The surface to be covered on this bacterial HicB-like antitoxin domain protein has two parts. One is a helical face that mixes hydrophobic side chains with polar and acidic ones. Beside it lie strands and loops that offer an aromatic ring, several small residues, a few charges and exposed backbone groups.

The target sequence is: MLYPIAISTGDGKHAWGVDIPDVPGCFSAGDNLNDAVAMASEAIKGHFEILAENGLPIPPAREVALHASNPKYAGCVWEAVEIIMSNAQR

The starting design, an 87-residue minibinder, is: MKSKEEVIKEVLEKLKKFESSKVKVTYGNGVITVITVDYNEELKKELKEAKEKLKNAMKKPEERVVLFFSDLKTGESERDVFEYEEN

Co-folded model of the target and the binder:
């Protein structure tokens, strides 16, 4: 299952912000959509590496529809990222 | 006068000394992420110093850096945005 990411556009020339609702405390940003998506992937990978190295479970991905009902994400652009780690490949 | 990139390098060098099985530090596209299951006093001090350095690092109006912090043991997290400020 892919992890949904909630992308908010910056104010014209500003950084794009990314929340990852299924990975608490994991955020990213980028200078454009493609960079924001790529940085979300890196942020999630780093998050999952520390969880795995400490024997903690990787949070499951849930459907966008569950998160889209949260008014916190109103007006965002939804994308999905597939997370592939060297020691947790799918 | 140090550039944004030079300050970020200094911050990363000091933070990455904490990298271990319990602390992960990453950087890309203006985003520094620190994730830990062992948020000790030494790391707290280094993060505070990093924030002070970053506050003064933006020299152009278009520049910014985001610092994300997550303590996975307690659930504490923080998002800090550092932007250009007029002197």
């Amino acid at each position: 299952m892919l992890y949904p990411i909630a992308i908010s556009t910056g104010d014209g020339k500003h950084a794009w912000g990314v929340d990852i609702p299924d990975v608490p405390g994991c955020f990213s940003a980028g200078d454009n959509l493609n960079d924001a998506v790529a940085m979300a992937s890196e942020a999630i990978k780093g998050h999952f590496e520390i969880l795995a190295e400490n024997g903690l479970p990787i949070p499951p991905a849930r459907e966008v529809a569950l998160h889209a009902s949260n008014p916190k994400y109103a007006g965002c652009v939804w994308e999905a990222v597939e997370i592939i780690m060297s020691n947790a490949q799918r | 006068m140090k550039s944004k990139e030079e300050v970020i390098k200094e911050v990363l060098e000091k933070l990455k000394k904490f990298e271990s099985s319990k602390v992960k530090v990453t950087y890309g596209n203006g985003v520094i992420t620190v994730i830990t299951v062992d948020y000790n006093e030494e790391l707290k001090k280094e993060l505070k110093e990093a924030k002070e350095k970053l506050k003064n690092a933006m020299k152009k109006p278009e520049e910014r850096v985001v610092l994300f912090f997550s303590d996975l043991k307690t659930g504490e997290s923080e998002r800090d945005v550092f932007e250009y400020e007029e002197n």

Every structure and outcome here is computed rather than measured, with each effect judged by how a structure prediction model scores the interface. Each round makes one or more substitutions in the template, meaning the best design so far. Substituted positions always belong to the binder.

Round 1 tries V to A at position 37, which is predicted to weaken binding. In the template, this loop valine rests against I50 and N54 on the target's helical face. Alanine has two fewer methyl groups, so lost packing is a plausible cause in this setting, but the variant cannot be placed on the target with confidence. The template is unchanged.

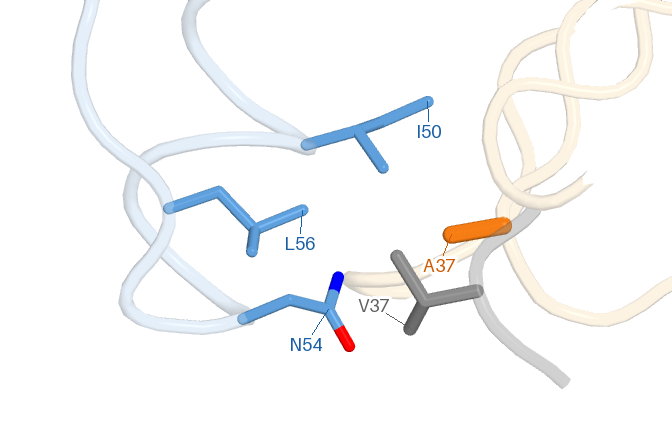
V to A at binder position 37 near target I50, N54 and L56, with the old side chain in gray, the new one in orange and target residues in blue. Dashes in these pictures mark polar contacts in a single prediction; the text counts only contacts that most of the models share.

Round 2 combines K to R at position 22 with I to W at position 35, and the pair is inferior by the score. Binder K22, in a loop, only grazes target I50 and N54, while I35 on strand 2 packs against target H47 and I50. Tryptophan may be too bulky there, although with two substitutions and no dependable model of the complex, neither can be singled out.

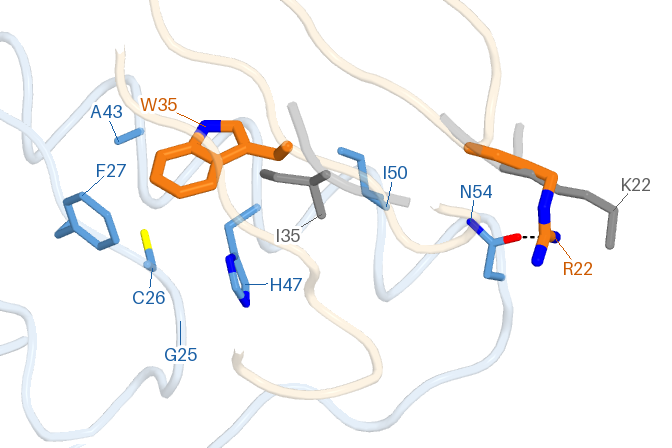
I to W at position 35 and K to R at position 22, with target residues including F27, H47, I50 and N54.

In round 3, S to T at position 21 and L to K at position 72 are together predicted to be deleterious. Both sit in loops. Binder S21 hydrogen bonds through its backbone to target N54, and L72 lies against target H47 and L51. The new contacts are uncertain, but threonine adds a branch next to a bonded backbone and lysine brings charge to a packing site, so either could hurt.

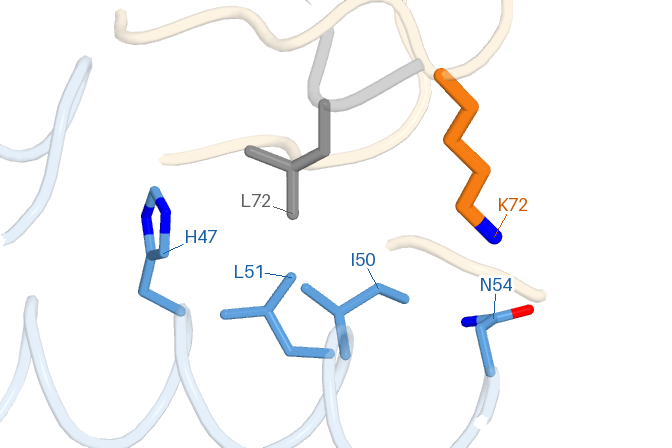
L to K at position 72, with the variant laid onto the earlier design's pose beside target H47, I50, L51 and N54.

Round 4 substitutes K to N at position 24 and is predicted to weaken binding. This strand 1 lysine makes only glancing contact with target G46, E49, I50 and E53, and the asparagine variant has no reliable placement. With two target glutamates nearby, a long, positive side chain may supply an attraction that a short, neutral one cannot.

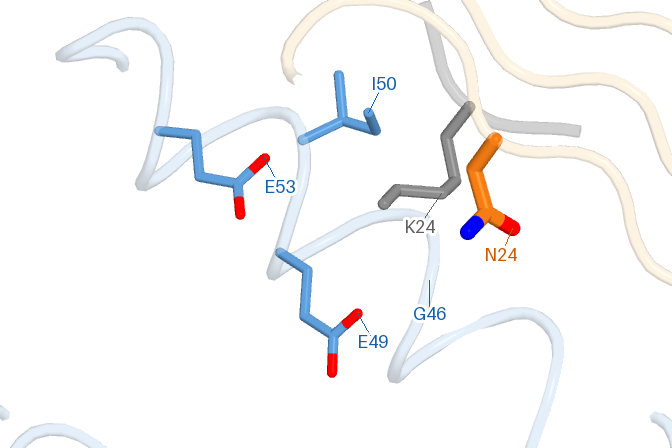
K to N at position 24, with target G46, E49, I50 and E53.

Round 5 takes L to K at position 72 alone, and the result is inferior by the score. Leucine's packing on target H47 and L51 gives way to an uncertain binding mode. The lysine is therefore damaging without any help from position 21, probably because it is costly to strip water from a charge beside the target's leucine.

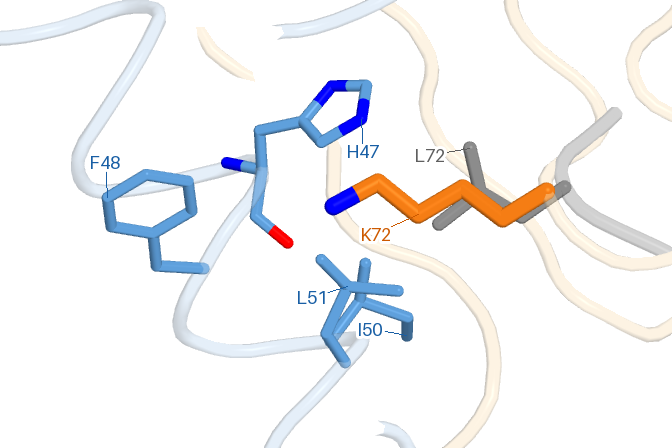
L to K at position 72, overlaid on the earlier design's pose with target H47, F48, I50 and L51.

F to Y at position 68, in round 6, is predicted to be deleterious. The phenylalanine projects from binder strand 3 onto the target's strand residues F27 and S28. Tyrosine adds only a hydroxyl, which suggests little tolerance for extra length or polarity, though the modelled complex is too doubtful to show a clash.

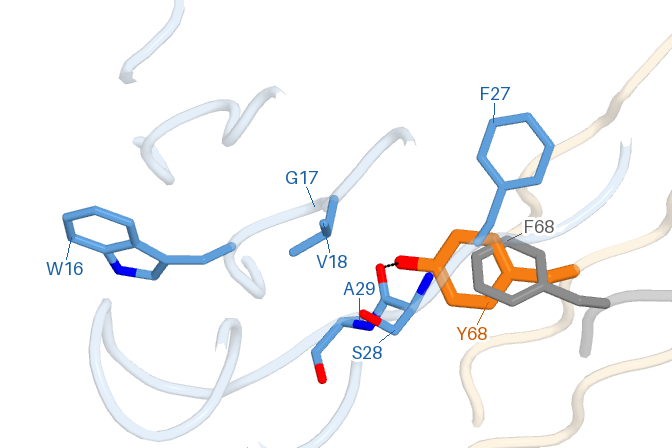
F to Y at position 68, with target residues including W16, F27, S28 and A29.

Round 7 pairs V to A at position 37 with L to Q at position 72, and binding is predicted to weaken. The original residues cover target I50 and N54, and H47 and L51, respectively. Both substitutions reduce the hydrophobic surface offered to that face, and no trustworthy arrangement emerges. Since the alanine already hurts this template alone, the glutamine's share is unknown.

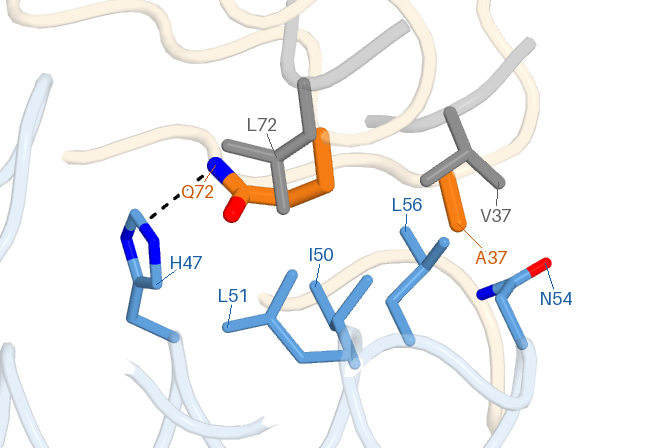
L to Q at position 72 and V to A at position 37, with target H47, I50, L51, N54 and L56.

Round 8 makes R to V at position 64 and F to R at position 68, a combination that is inferior by the score. On strand 3, R64 brushes target H14 and A15, while F68 meets target F27 and S28. The variant's contacts cannot be read reliably. Placing a charge at a hydrophobic contact could be responsible, as could removing the original arginine.

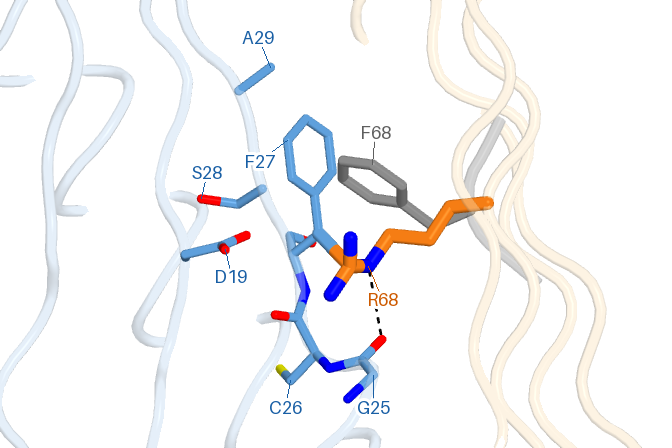
F to R at position 68, with target residues including D19, F27, S28 and A29.

Round 9 tests L to F at position 72, which is predicted to weaken binding. Phenylalanine keeps the side chain facing target H47 and L51 hydrophobic, yet the binder finds no convincing position. Hydrophobicity alone seems insufficient, and size or shape probably matters too. The starting design is still the template.

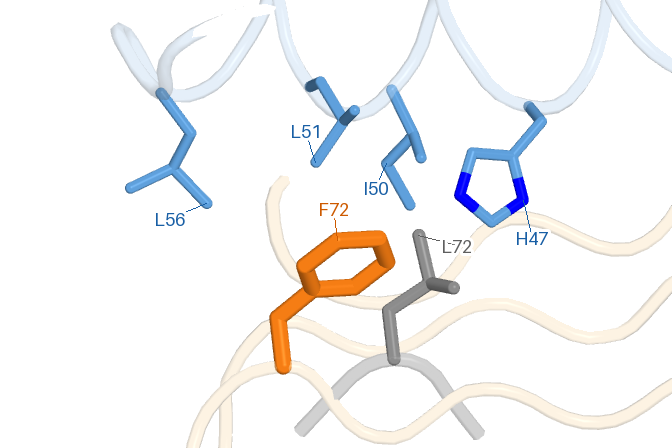
L to F at position 72, with target H47, I50, L51 and L56.

Round 10 combines F to V at position 68 with L to V at position 72, and the pair is predicted to strengthen binding. Binder V68 keeps the contact with target F27 but gives up S28, while V72 still sits against target H47 and L51. Compact, nonpolar side chains may let the two surfaces settle together more easily, though this round cannot divide the credit. Both valines enter the template.

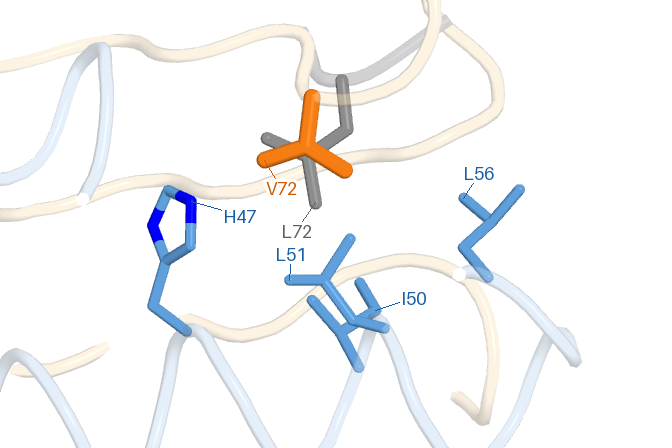
L to V at position 72, with target H47, I50, L51 and L56.

In round 11, S to G at position 77 is superior by the score. The strand 4 serine only skims target G25, and the glycine skims G25 and F27. The larger differences appear elsewhere: binder G75 gains a backbone-to-backbone hydrogen bond with target G25, binder K24 packs against target I50, and binder V66 meets target A29. Removing the side chain plausibly lets strand 4 adjust and approach more closely. The glycine is carried forward.

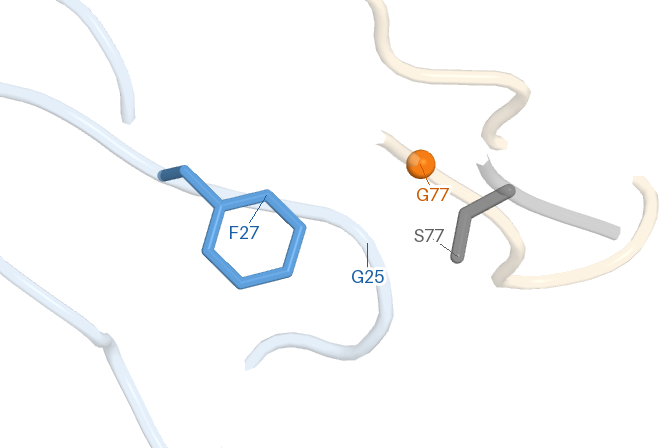
S to G at position 77, with target G25 and F27.

Round 12, K to R at position 73, is predicted to be neutral. Neither residue makes a lasting contact with the target from this loop, and the positive charge is conserved. The template keeps its lysine.

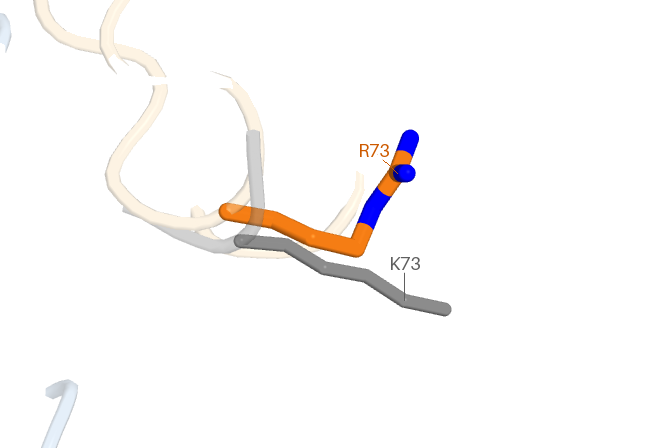
K to R at position 73, with no target residue close enough to be drawn.

Round 13 brings S to G at position 21, V to A at position 37 and S to A at position 70, and the set is predicted to be beneficial. Binder G21 retains the backbone hydrogen bond to target N54, which needs no side chain. Binder A37 still touches target N54 but leaves I50. On strand 3, A70 loses the serine's hydrogen bond to the backbone of target G25 and only brushes G25 and H47. Binder K24 also stops packing against target E49.

These changes are mostly losses, so the contacts do not explain the gain. The same alanine at position 37 is unfavorable in round 1, so either its effect depends on its surroundings or the other substitutions outweigh it. All three join the template.

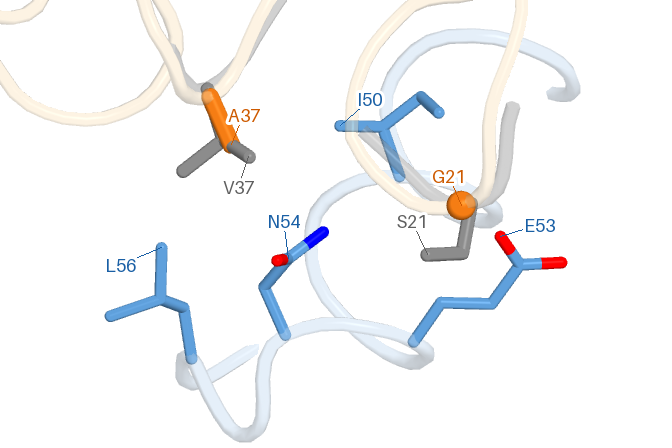
S to G at position 21 and V to A at position 37, with target I50, E53, N54 and L56.

Round 14 makes V to L at position 72 and is predicted to weaken binding greatly. Both residues pack against target H47, I50 and L51, and the variant even gains packing between binder N29 and target D35, so the contacts offer no explanation. Perhaps leucine's extra length compromises the fit. This reversal does isolate position 72, showing a strong predicted preference for valine in the current template, which keeps it.

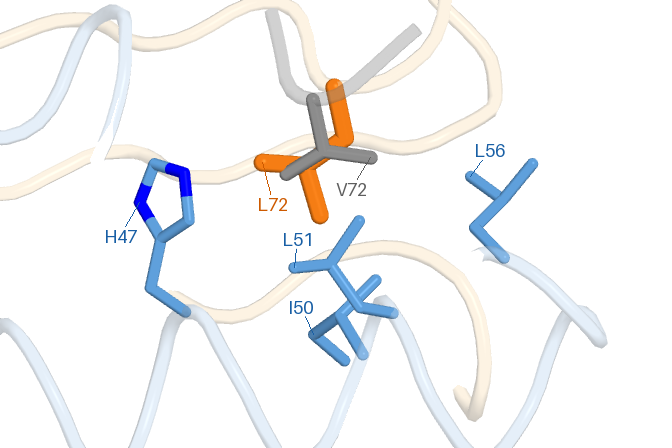
V to L at position 72, with target H47, I50, L51 and L56.

Round 15 couples R to K at position 64 with V to L at position 72, and the variant is far inferior by the score. In the template, binder R64 now hydrogen bonds to the backbone of target K13, lies against H14 and A15, and forms a salt bridge with D31. Binder V72 covers target H47, I50 and L51. The variant has no credible docked structure. Lysine might struggle to replace arginine's multiple hydrogen bond donors, but the leucine alone causes a large drop, so the lysine's effect is unresolved. Neither is kept.

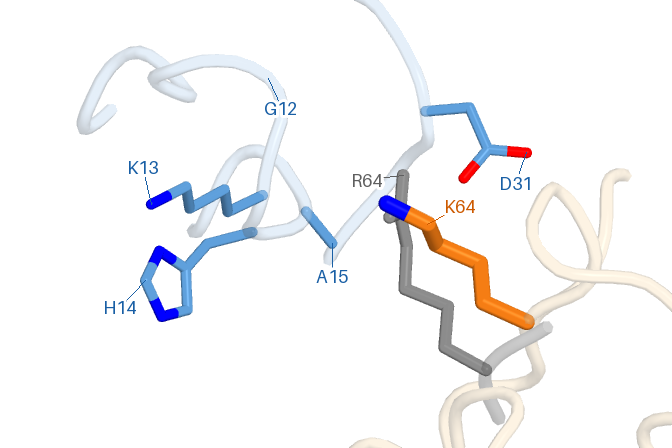
R to K at position 64, with target G12, K13, H14, A15 and D31.

In round 16, G to K at position 28 and V to E at position 81 are predicted to strengthen binding. On strand 1, the glycine hardly reaches target M39, whereas lysine packs against it, presumably through its long aliphatic stem. On strand 4, the valine has no steady partner, but glutamate rests on target H14 and A15 and hydrogen bonds to the backbone of A15.

Elsewhere, binder N29 gains a hydrogen bond to target D35 and binder E83 gains packing on target K13 and H14, while binder R79 loses its hydrogen bond to the backbone of target S28. The broader coverage may account for the benefit, though the two substitutions are not tested separately. Both pass into the template.

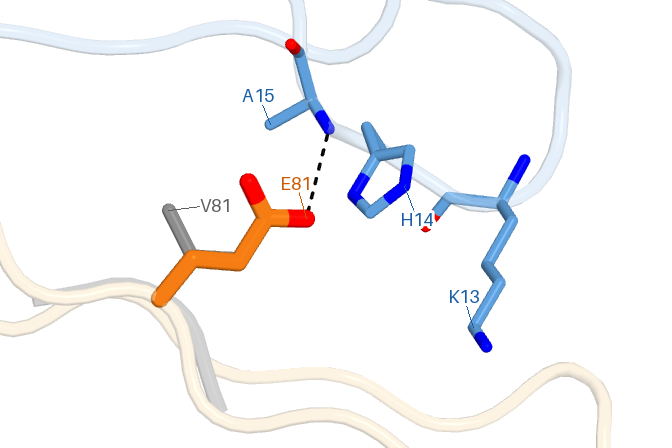
V to E at position 81, with target K13, H14 and A15.

E to T at position 52, in round 17, leaves the score essentially unchanged. This site on binder helix 2 has no persistent target contact with either side chain, which fits the lack of effect. The glutamate stays.

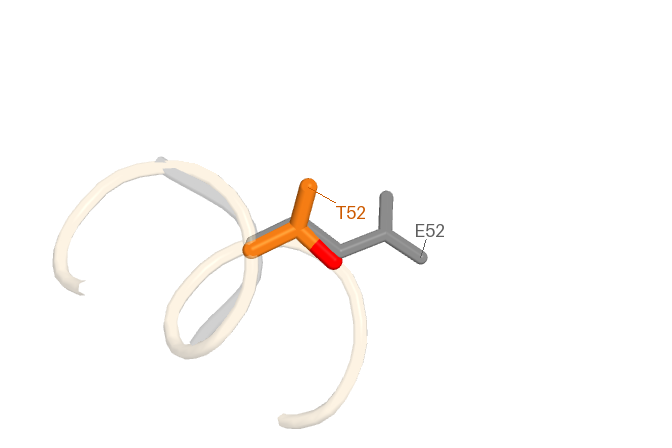
E to T at position 52, with no target residue near enough to show.

Round 18 tries E to H at position 83, which is predicted to be beneficial. The strand 4 glutamate packs against target K13 and H14 and hydrogen bonds to H14, and histidine keeps the packing without that bond. Its flat ring may suit this target loop better, but the contacts alone do not establish why. The histidine is adopted.

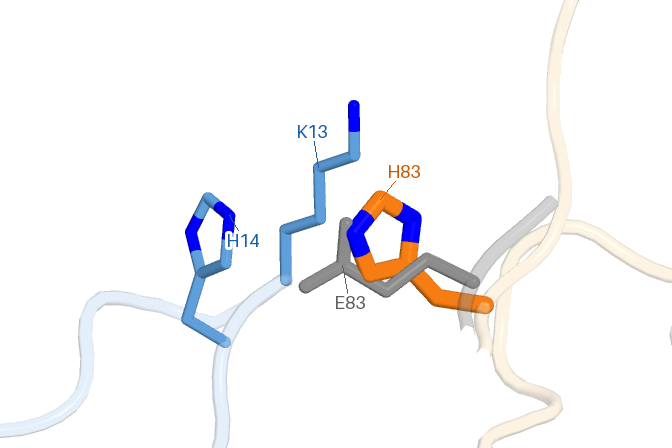
E to H at position 83, with target K13 and H14.

That design is the best overall, far superior to the start by the score and with a confidently predicted interface. It carries G21, K28, A37, V68, A70, V72, G77, E81 and H83.

Its sequence is: MKSKEEVIKEVLEKLKKFESGKVKVTYKNGVITVITADYNEELKKELKEAKEKLKNAMKKPEERVVLVFADVKTGEGERDEFHYEEN

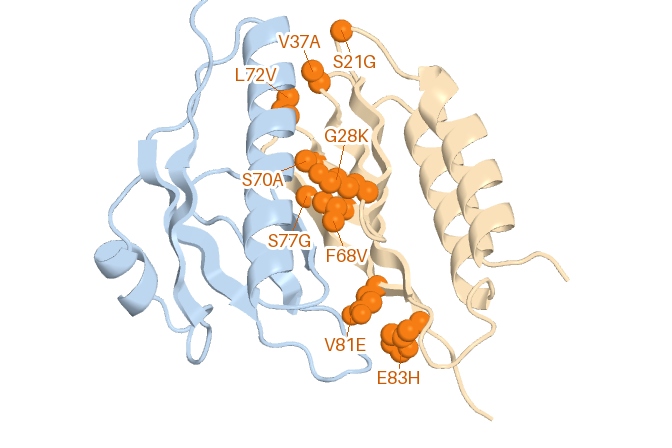
The whole final complex, with the target in pale blue, the binder in pale orange and the side chains that differ from the start as orange spheres.

On the target's helical face, the predictions favor moderately sized aliphatic side chains. The clearest case is valine at binder position 72 against target H47, I50 and L51, with binder I35 alongside. Around them, binder K24 forms a salt bridge with target E49 in the final model, the backbone at position 21 bonds to target N54, and binder K28, N29 and V31 cover target M39.

Along the target's strands, the favored design puts valines at positions 66 and 68 against target A29 and F27, while glycine at 77 accompanies a backbone bond from binder G75 to target G25. Larger polar residues suit the remaining edge: binder R64 and R79 pair with target D31 and D19, and E81 and H83 engage the target loop from K13 to A15.

The predictions argue against lysine, phenylalanine or leucine at position 72, tyrosine at 68 and asparagine at 24. Tryptophan at 35 and arginine at 68 are also suspect, though each is tested only in combination. Overall, they favor a compact hydrophobic center bordered by side chains that reach the target's acidic residues and exposed backbone.